Researcher: The surface this antibody Fv covers is a helix and the strands beside it, where acidic and hydrophobic side chains mingle, on a DUF1797 family protein from Lactobacillales.

The target sequence is: MVDSKLKEIINRLAKTTEAEETNRTRRFARDGEDVCAVTYDPTTGSFTFEDLKRNESYEFDNIDLAAIEVFDIL

The starting binder is: VH: EVQLEESGGGLVTPGGSLRLSCAASGYTIGDRSTSWVRQTPEKRLEWVAFIKRYSDDTSYPDTVKGRFTISRDDAKNTLYLQMSSLQSEDTAMYYCTRLLALIFEYWGRGTTLTVSS VL: QAVVTQESALTTSPGETVTLTCRSSTGAITEGDYANWVQEKPDHLFTGLIGATNYRIAGVPVRFSGSLIGGKAALTITGAQTEDEAIYFCALAELYSAVFGGGTKLTVL

Co-folded model of the target and the binder:
């Protein structure tokens, strides 16, 4: 990874996977307005990416795919 | 449902210019990142341009950098590939393809460019 | 720049399981190469099948699966059907770019 923004996104998503974590959703903003959210479900091991502007969602079992989708929308 | 339709291909002499179009339906073109990929007469696929959703961030391989420009017209729901200084090696079928993250999801049917004297 | 290599041709029969492979000149393919599989049918009909090694694109039949095997990306068709006769391209992806393999012609007899 050559972009520090992508590393920051991965780090924020990785924290949602920690055993003690109580808030497993992270929201990301473009120009001060939330454009997406990612929620980790520890029972399935999956990340749900929500595109808040299009009301669409995708499930990824790979943190990198979720992070790349976040990076791409920002 | 989601459909991509390329157009504008044709026959061009070396050194010429041509603009390809990719009309999207079933979604808004600027809501997804898009690439142009070409298939040469030898059946080899080559990525040639990328434009990021919601922005003007673009990327090109060295083989076309400075000669090809990808752009988007949100009002027409259309993507463009402006090509200049065309050479015989640019002869190919050109496809636009919609991306999900790094995944080549949907492809158009392609439009043919032939560069010949 | 990496050269991505695939079998030039493979033959299978309806109902058989067949695996296509994809190799990189720069070393073993990993999850970080985000391998894609794309199908080309006549005439110039391209369909995305798999991305990021094993992510099946929505609408793709479940008989198609992706994996990493022995440092190669693999596309497995479990129970091949006659309509699976096509050319299959592997691609290794990075942010904003990709490198494609030469394609494997799959014949189903």
């Amino acid at each position: 990874m050559v972009d520090s923004k992508l590393k920051e996104i991965i780090n924020r998503l990785a924290k949602t996977t920690e055993a003690e974590e109580t808030n497993r959703t992270r929201r990301f903003a473009r120009d001060g307005e939330d454009v997406c959210a990612v929620t980790y479900d520890p029972t399935t091991g999956s990340f749900t990416f929500e595109d808040l502007k299009r009301n669409e969602s995708y499930e990824f079992d790979n943190i990198d795919l979720a992070a790349i989708e976040v990076f791409d929308i920002l | 449902e989601v459909q991509l339709e390329e157009s504008g291909g044709g026959l061009v002499t070396p050194g010429g210019s041509l603009r390809l179009s990719c009309a999207a339906s079933g979604y808004t073109i600027g809501d997804r990142s898009t690439s142009w990929v070409r298939q040469t007469p030898e059946k080899r696929l080559e990525w040639v341009a990328f434009i990021k959703r919601y922005s003007d961030d673009t990327s090109y391989p060295d083989t076309v950098k400075g000669r090809f420009t990808i752009s988007r017209d949100d009002a027409k729901n259309t993507l463009y590939l402006q090509m200049s200084s065309l050479q015989s090696e640019d002869t190919a079928m050109y496809y636009c393809t919609r991306l999900l993250a790094l995944i080549f999801e949907y492809w158009g049917r392609g439009t043919t460019l032939t560069v010949s004297s | 720049q990496a050269v991505v290599t695939q079998e030039s041709a493979l033959t299978t029969s309806p109902g058989e399981t067949v695996t296509l492979t994809c190799r990189s000149s720069t070393g073993a393919i990993t999850e970080g190469d985000y391998a894609n599989w794309v199908q080309e049918k006549p005439d110039h009909l391209f369909t995305g099948l798999i991305g990021a090694t094993n992510y099946r694109i929505a609408g793709v039949p479940v008989r198609f699966s992706g994996s990493l095997i022995g440092g190669k990306a693999a596309l497995t068709i479990t129970g091949a059907q006659t309509e699976d006769e096509a050319i299959y391209f592997c691609a290794l992806a990075e942010l904003y770019s990709a490198v494609f393999g030469g394609g494997t012609k799959l014949t189903v007899l």

Modeller: Every structure and binding effect here is computed, not measured. Numbering runs sequentially along each chain, with H: marking the binder's heavy chain, L: its light chain, and no prefix the target. The binder's CDR loops meet D64, L65, I68, E69, F71 and D72 on the helix, and D51, E56, Y58 and F60 on the strands. The baseline is the best design so far.

Researcher: Do Y to R at position H:54 and E to L at position L:31 make the association less stable?

Modeller: Yes, it is predicted to be less stable. H:Y54 in CDR-H2 rests on I73 and hydrogen-bonds through its backbone to R30, while L:E31 in CDR-L1 only grazes N62. The mutant cannot be placed reliably. Arginine near R30 may be repelled, but the two substitutions are not separated.

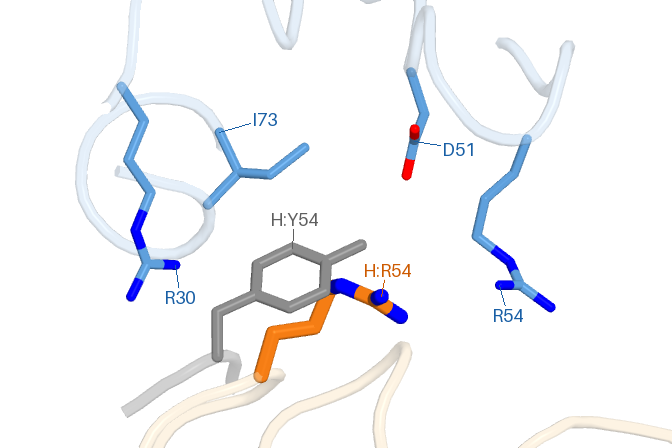
Y to R at position H:54 near R30, R54 and I73, with the old side chain gray, the new one orange and target residues blue. These views use one predicted model apiece and draw its polar contacts as dashes; some don't hold up in repeat predictions, and the text doesn't count them.

Researcher: How does R to E at position H:32 bind compared with the baseline?

Modeller: More weakly, by prediction. H:R32 in CDR-H1 forms a salt bridge with E56 and a hydrogen bond to Y58. The mutant's pose is uncertain, but reversing the charge beside an acid plausibly turns attraction into repulsion.

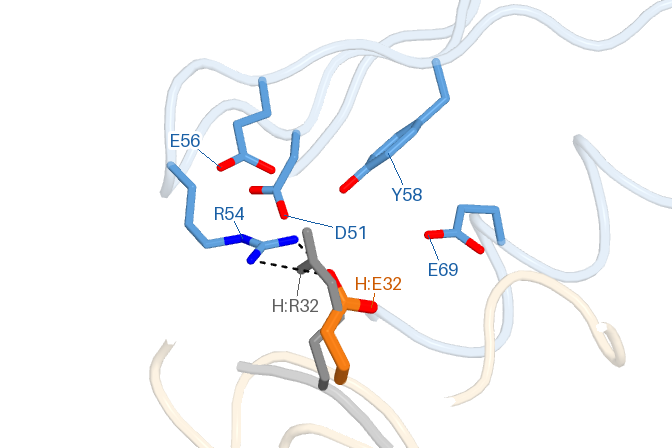
R to E at position H:32, with E56, Y58 and E69.

Researcher: Does binding go down with R to D at position H:32, S to G at H:55, L to W at H:100 and L to I at L:95?

Modeller: Yes, predicted binding falls sharply, and no dependable pose emerges. H:R32 again turns acidic. Tryptophan may crowd Y58 and F60, where H:L100 of CDR-H3 sits, and isoleucine reshapes the side chain that CDR-L3 lays on F71. H:S55 has no lasting contact. The blame cannot be divided.

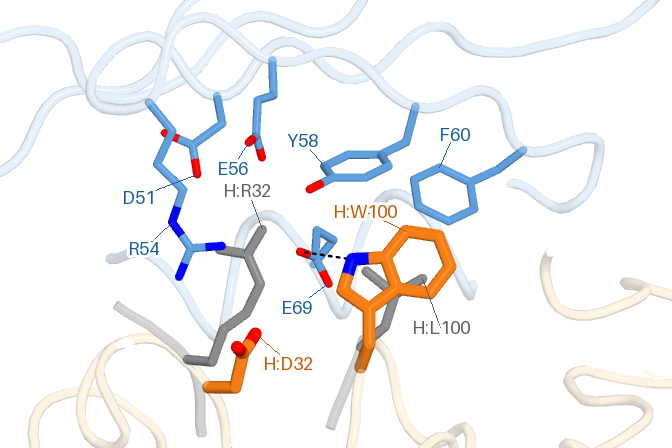
L to W at position H:100 and R to D at H:32, with E56, Y58, F60 and E69.

Researcher: Are R to Y at position H:32, K to R at H:52, Y to F at L:34 and Y to N at L:55 an improvement?

Modeller: No, a large predicted regression, with the binding geometry unresolved. H:32 loses its charge, L:34 loses the hydroxyl that can bond to D64, and L:55 in CDR-L2 loses the ring lying on F60 and L65. H:52, which contacts D72, stays positive. No single substitution is shown to be responsible.

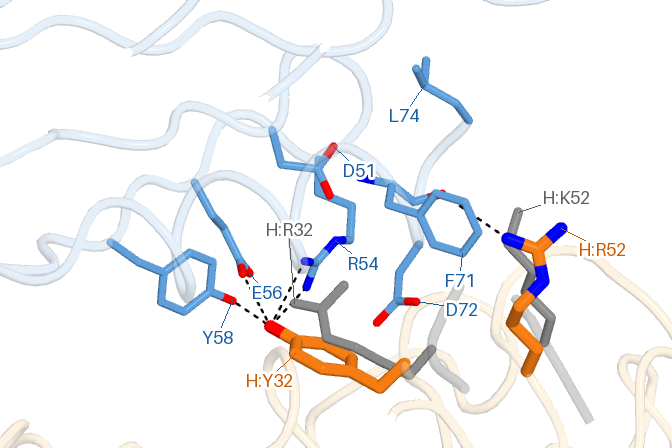
R to Y at position H:32 and K to R at H:52, with E56, Y58 and D72.

Researcher: Is the mutant with R to N at position H:32 and A to D at H:101 better, worse or the same?

Modeller: Far worse in the prediction, and its position on the target is unclear. H:A101 touches I68 and bonds to E69 through its backbone. Aspartate there probably sets acid against acid, while asparagine at H:32 cannot form a salt bridge.

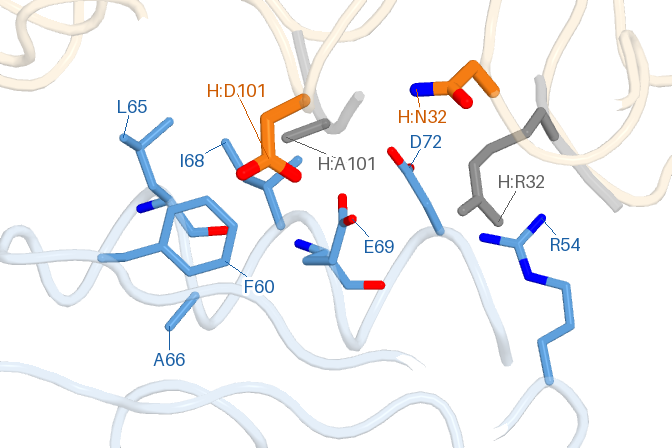
A to D at position H:101 and R to N at H:32, with L65, I68 and E69.

Researcher: Imagine only S to F at position H:55. How would affinity compare?

Modeller: Predicted affinity is roughly unchanged. Serine makes no stable contact, whereas phenylalanine reaches R30 and L74. However, H:K52 loses its hydrogen bond to the D72 backbone and H:R53 its salt bridge with D72, so gains and losses may cancel. The starting design remains the baseline.

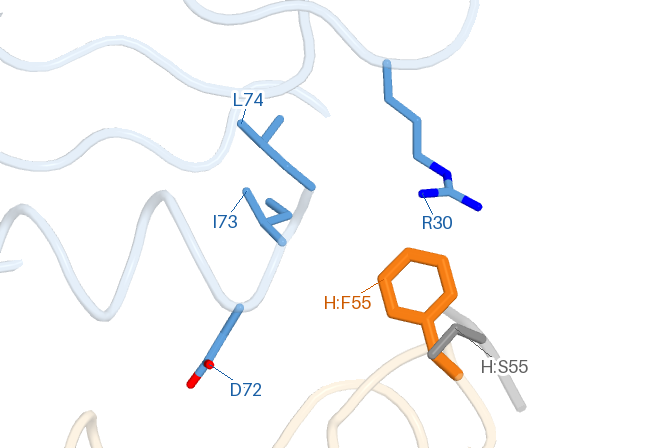
S to F at position H:55, with R30, D72 and L74.

Researcher: Do D to F at position H:31, Y to V at H:54, A to S at H:101 and Y to Q at L:55 destabilize the complex?

Modeller: No, the modelled association becomes more stable, and this mutant becomes the baseline. H:F31 trades a salt bridge with R54 for packing against R54 and E56. H:V54 only brushes the target. H:S101 keeps the backbone bond to E69, nestles against F60, L65 and E69 instead of I68, and adds a hydrogen bond to the L65 backbone. L:Q55 gives up L65 but still touches F60, and bonds to the backbone of E59 and D61.

Elsewhere, H:L102 reaches L65, and H:K52 swaps its backbone bond with D72 for a salt bridge. H:S33 and H:R53 lose their bonds to D72, and H:R53 comes near the like-charged R54. The new bonds to the target's backbone may outweigh these costs, but the credit belongs to the set.

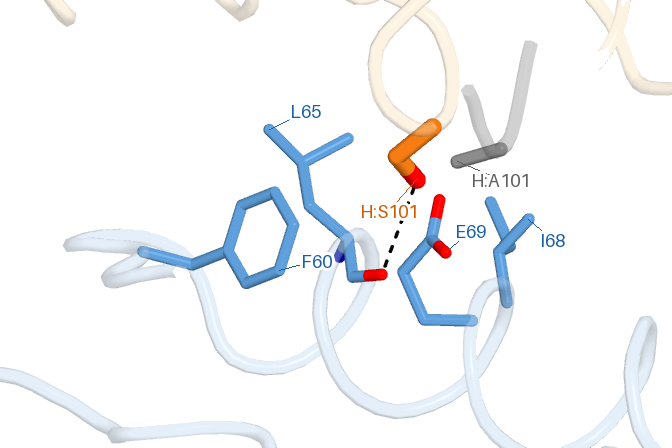
A to S at position H:101, with F60, L65, I68 and E69.

Researcher: How does the mutant with K to R at position H:52 and S to G at L:97 bind?

Modeller: It is predicted to bind more tightly, so both substitutions carry forward. H:R52 keeps the salt bridge with D72 and also lies against it, as a broad guanidinium group can. H:R53 regains its bridge to D72 and is no longer close to R54. Neither residue at L:97 contacts the target steadily. Arginine is the more visible explanation, though it is not tested alone and also appears in an earlier losing set.

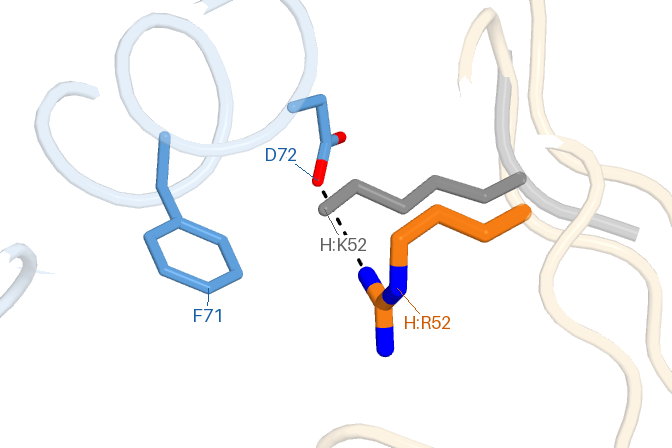
K to R at position H:52, with F71 and D72.

Researcher: After R to G at position H:53 and L to G at H:102, does binding drop?

Modeller: Yes, steeply in the prediction, with no trustworthy pose. H:R53 bridges E69 and D72 and bonds to the E69 backbone, while H:L102 covers L65 and I68. Glycines remove both side chains and may loosen the loops too.

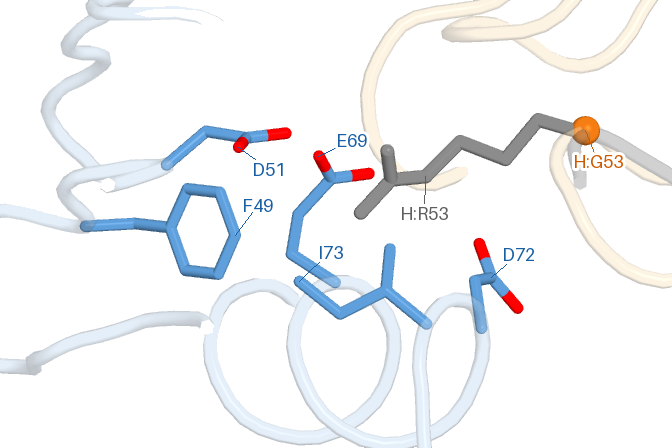
R to G at position H:53, overlaid on the baseline pose, with D51, E69 and D72.

Researcher: Do L to A at position H:102 and Y to R at L:34 improve binding?

Modeller: No, they bring a large predicted regression and an uncertain placement. Alanine probably covers less of L65 and I68. L:Y34 leans on D64 and hydrogen-bonds to it; arginine might pair with that acid, but the combination shows no sign of a benefit.

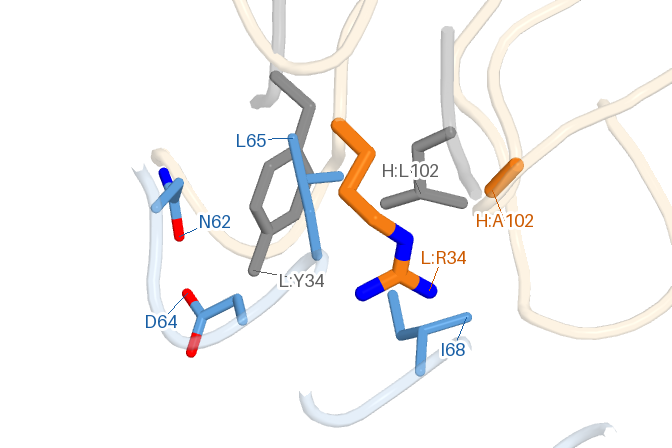
Y to R at position L:34 and L to A at H:102, with D64, L65 and I68.

Researcher: Better, worse or the same with R to D at position H:32 and R to K at H:98?

Modeller: Much worse, as computed. In this baseline H:R32 pairs with E69. Aspartate finds a salt bridge with R54 but sits near E69, and H:K98 approaches the positive R54, whereas H:R98 merely skims Y58. H:R53 gains contact with I73 but loses its bonds to E69 and D72. One favorable pairing apparently cannot offset the disrupted charge network.

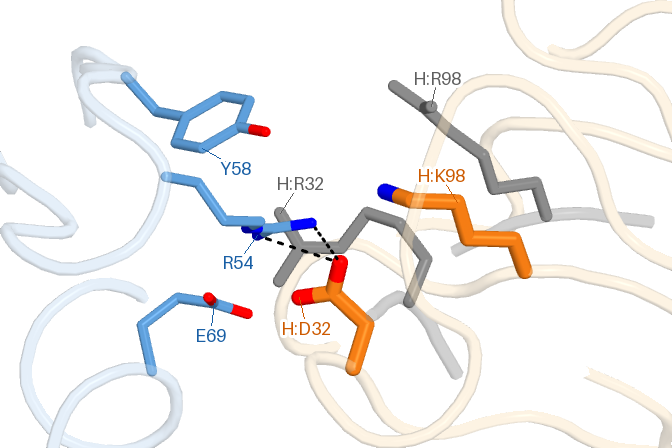
R to D at position H:32 and R to K at H:98, with R54, Y58 and E69.

Researcher: Suppose the only difference is A to L at position L:52. What happens to affinity?

Modeller: Expected affinity is far lower. L:A52 in CDR-L2 sits directly against L65. The mutant has no settled pose, but the likely reading is that leucine, although suitably hydrophobic, is too big for the space.

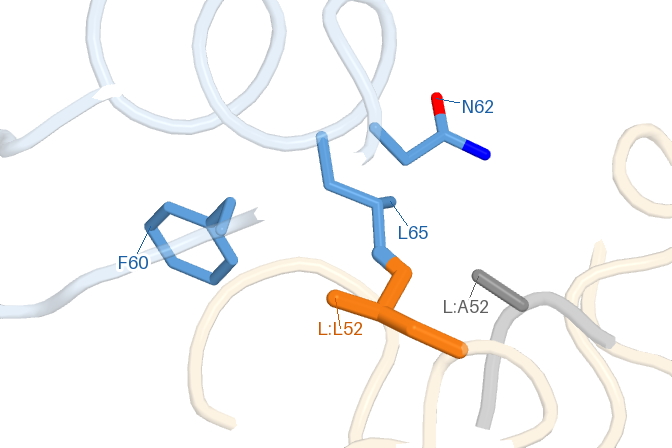
A to L at position L:52, with F60, N62 and L65.

Researcher: Is the association less stable with R to P at position H:53 and E to I at L:31?

Modeller: Yes, far less stable in the model. Proline still touches D72 but loses the salt bridges to E69 and D72 and the bond to the E69 backbone. H:R52 no longer lies against D72. H:R32 gains bonds to E56 and Y58, and H:S33 to D72, without rescuing the mutant. L:I31 grazes N62 just as glutamate does, so suspicion falls mainly on H:53.

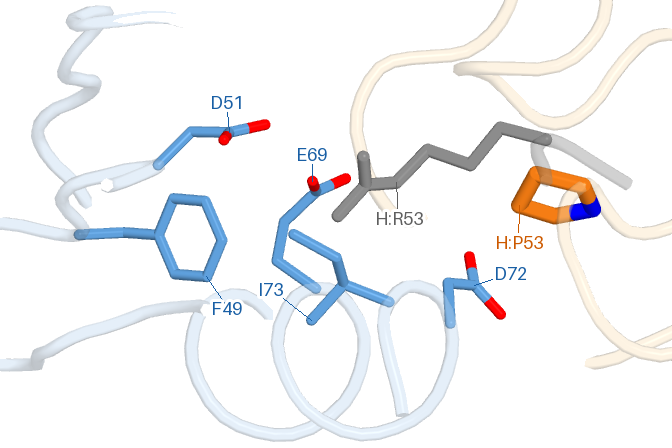
R to P at position H:53, with D51, E69 and D72.

Researcher: Describe binding with F to W at position H:31, R to S at H:52, S to R at H:101 and I to T at H:103.

Modeller: It is predicted to be much weaker, with no clear docking arrangement. H:S52 cannot form the salt bridge with D72, and H:R101 may not fit among F60, L65 and E69. Threonine makes the H:103 contact with L65 more polar, and tryptophan adds bulk by R54. Any of these could contribute.

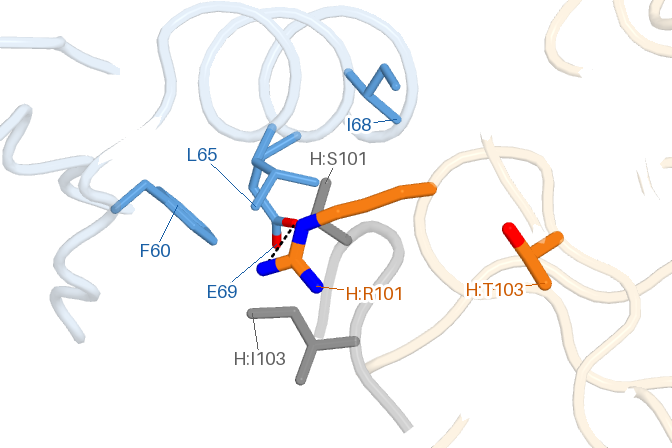
S to R at position H:101 and I to T at H:103, with F60, L65 and E69.

Researcher: Does binding go down after L to F at position H:100?

Modeller: Yes, the prediction drops a long way. H:L100 fits against Y58 and F60. An aromatic partner might seem natural there, but the mutant cannot be positioned with confidence. The rigid ring probably fits poorly where leucine can adapt.

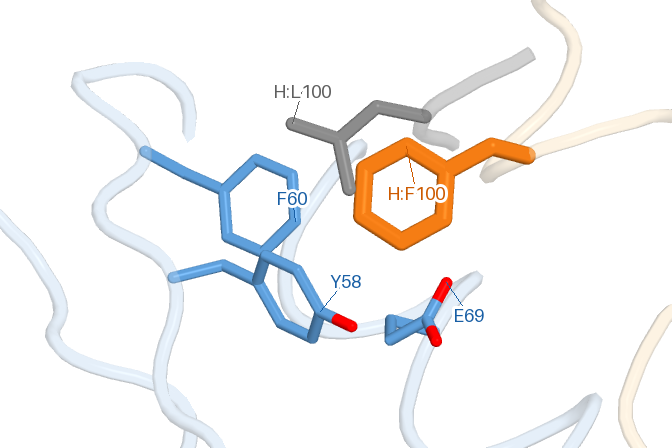
L to F at position H:100, with Y58, F60 and E69.

Researcher: Is V to Y at position H:54, restoring the starting residue, an improvement?

Modeller: No, a predicted regression. Valine now rests on I73, and tyrosine touches D72 as well as I73. The contacts do not explain the loss, but this single substitution shows that valine is preferred in this baseline.

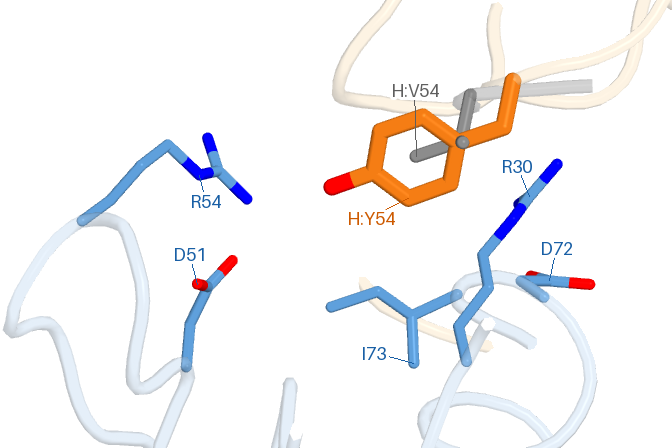
V to Y at position H:54, with R30, D72 and I73.

Researcher: Is D to N at position L:33 better, worse or the same?

Modeller: Better, by prediction, and it joins the baseline. Neither side chain holds a contact with the target, though the neighboring L:Y34 now reaches L65. The effect seems indirect: removing a negative charge may suit this acidic surface, or help CDR-L1 settle.

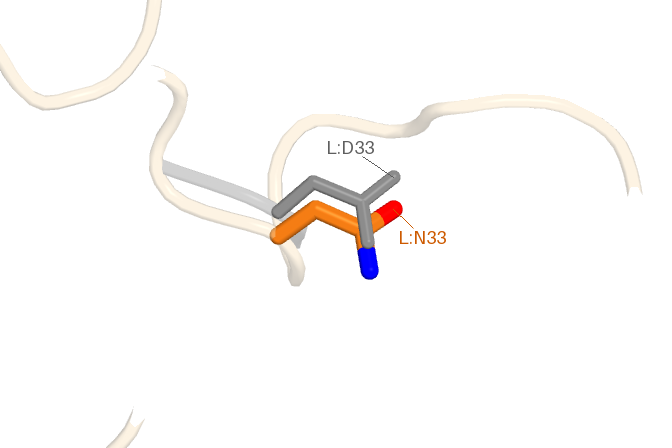
D to N at position L:33, with no target residue near enough to be drawn.

Researcher: Imagine R to S at position H:32, L to E at H:100, S to F at H:101 and I to L at H:103. How would affinity compare?

Modeller: Computed affinity is far lower, and the pose is unreliable. H:32 gives up the arginine that meets Y58 and E69, and H:E100 brings charge to the aromatic patch. H:F101 lacks serine's hydroxyl and may crowd the helix, while H:L103 reshapes a contact with L65. Their separate effects are unknown.

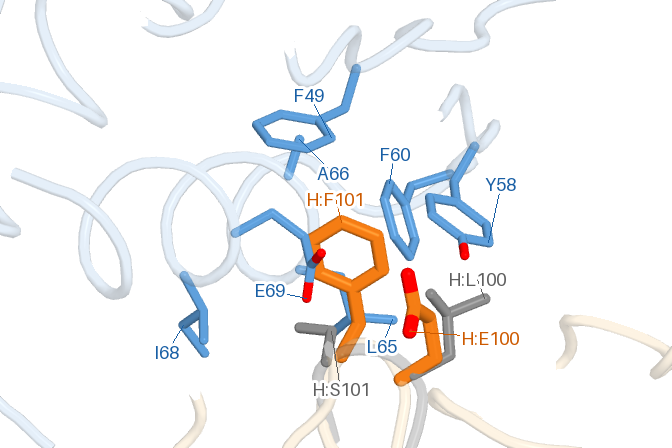
S to F at position H:101 and L to E at H:100, overlaid on the baseline pose, with Y58, F60, L65 and E69.

Researcher: Which design is best overall?

Modeller: The one carrying H:F31, H:R52, H:V54, H:S101, L:N33, L:Q55 and L:G97. It is predicted to bind far better than the start, with a confidently modelled interface.

Its sequence is: VH: EVQLEESGGGLVTPGGSLRLSCAASGYTIGFRSTSWVRQTPEKRLEWVAFIRRVSDDTSYPDTVKGRFTISRDDAKNTLYLQMSSLQSEDTAMYYCTRLLSLIFEYWGRGTTLTVSS VL: QAVVTQESALTTSPGETVTLTCRSSTGAITEGNYANWVQEKPDHLFTGLIGATNQRIAGVPVRFSGSLIGGKAALTITGAQTEDEAIYFCALAELYGAVFGGGTKLTVL

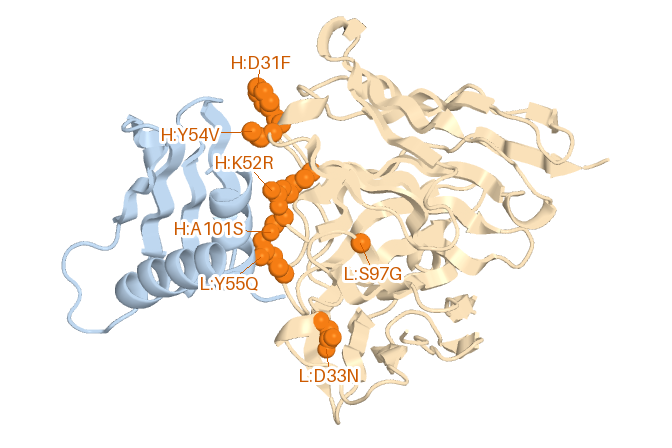
The final complex, with the target pale blue, the binder pale orange and side chains that differ from the start as orange spheres.

Researcher: What does this target want from a binder?

Modeller: The predictions favor positive charge facing D51, E69 and D72, supplied by arginines at H:32, H:52 and H:53. Every mutant replacing H:R32 or H:R53 fares worse, though usually with other substitutions present.

For the hydrophobic patch, they favor closely fitting aliphatic side chains: H:L100 on Y58 and F60, and H:L102, H:I103 and the small L:A52 around L65, with H:L102 and L:L95 covering I68. Polar groups fit where they find partners, as H:S101 and L:Q55 do on the target's backbone and L:Y34 does at D64. At the edge, the best design sets H:F31 against R54, and the predictions prefer valine to tyrosine at H:54 and asparagine to aspartate at L:33.

They argue against acid at H:32, phenylalanine at H:100 and leucine at L:52. Less certainly, since the evidence comes from combined substitutions, they discourage shrinking H:L102 or putting bulk or charge at H:101.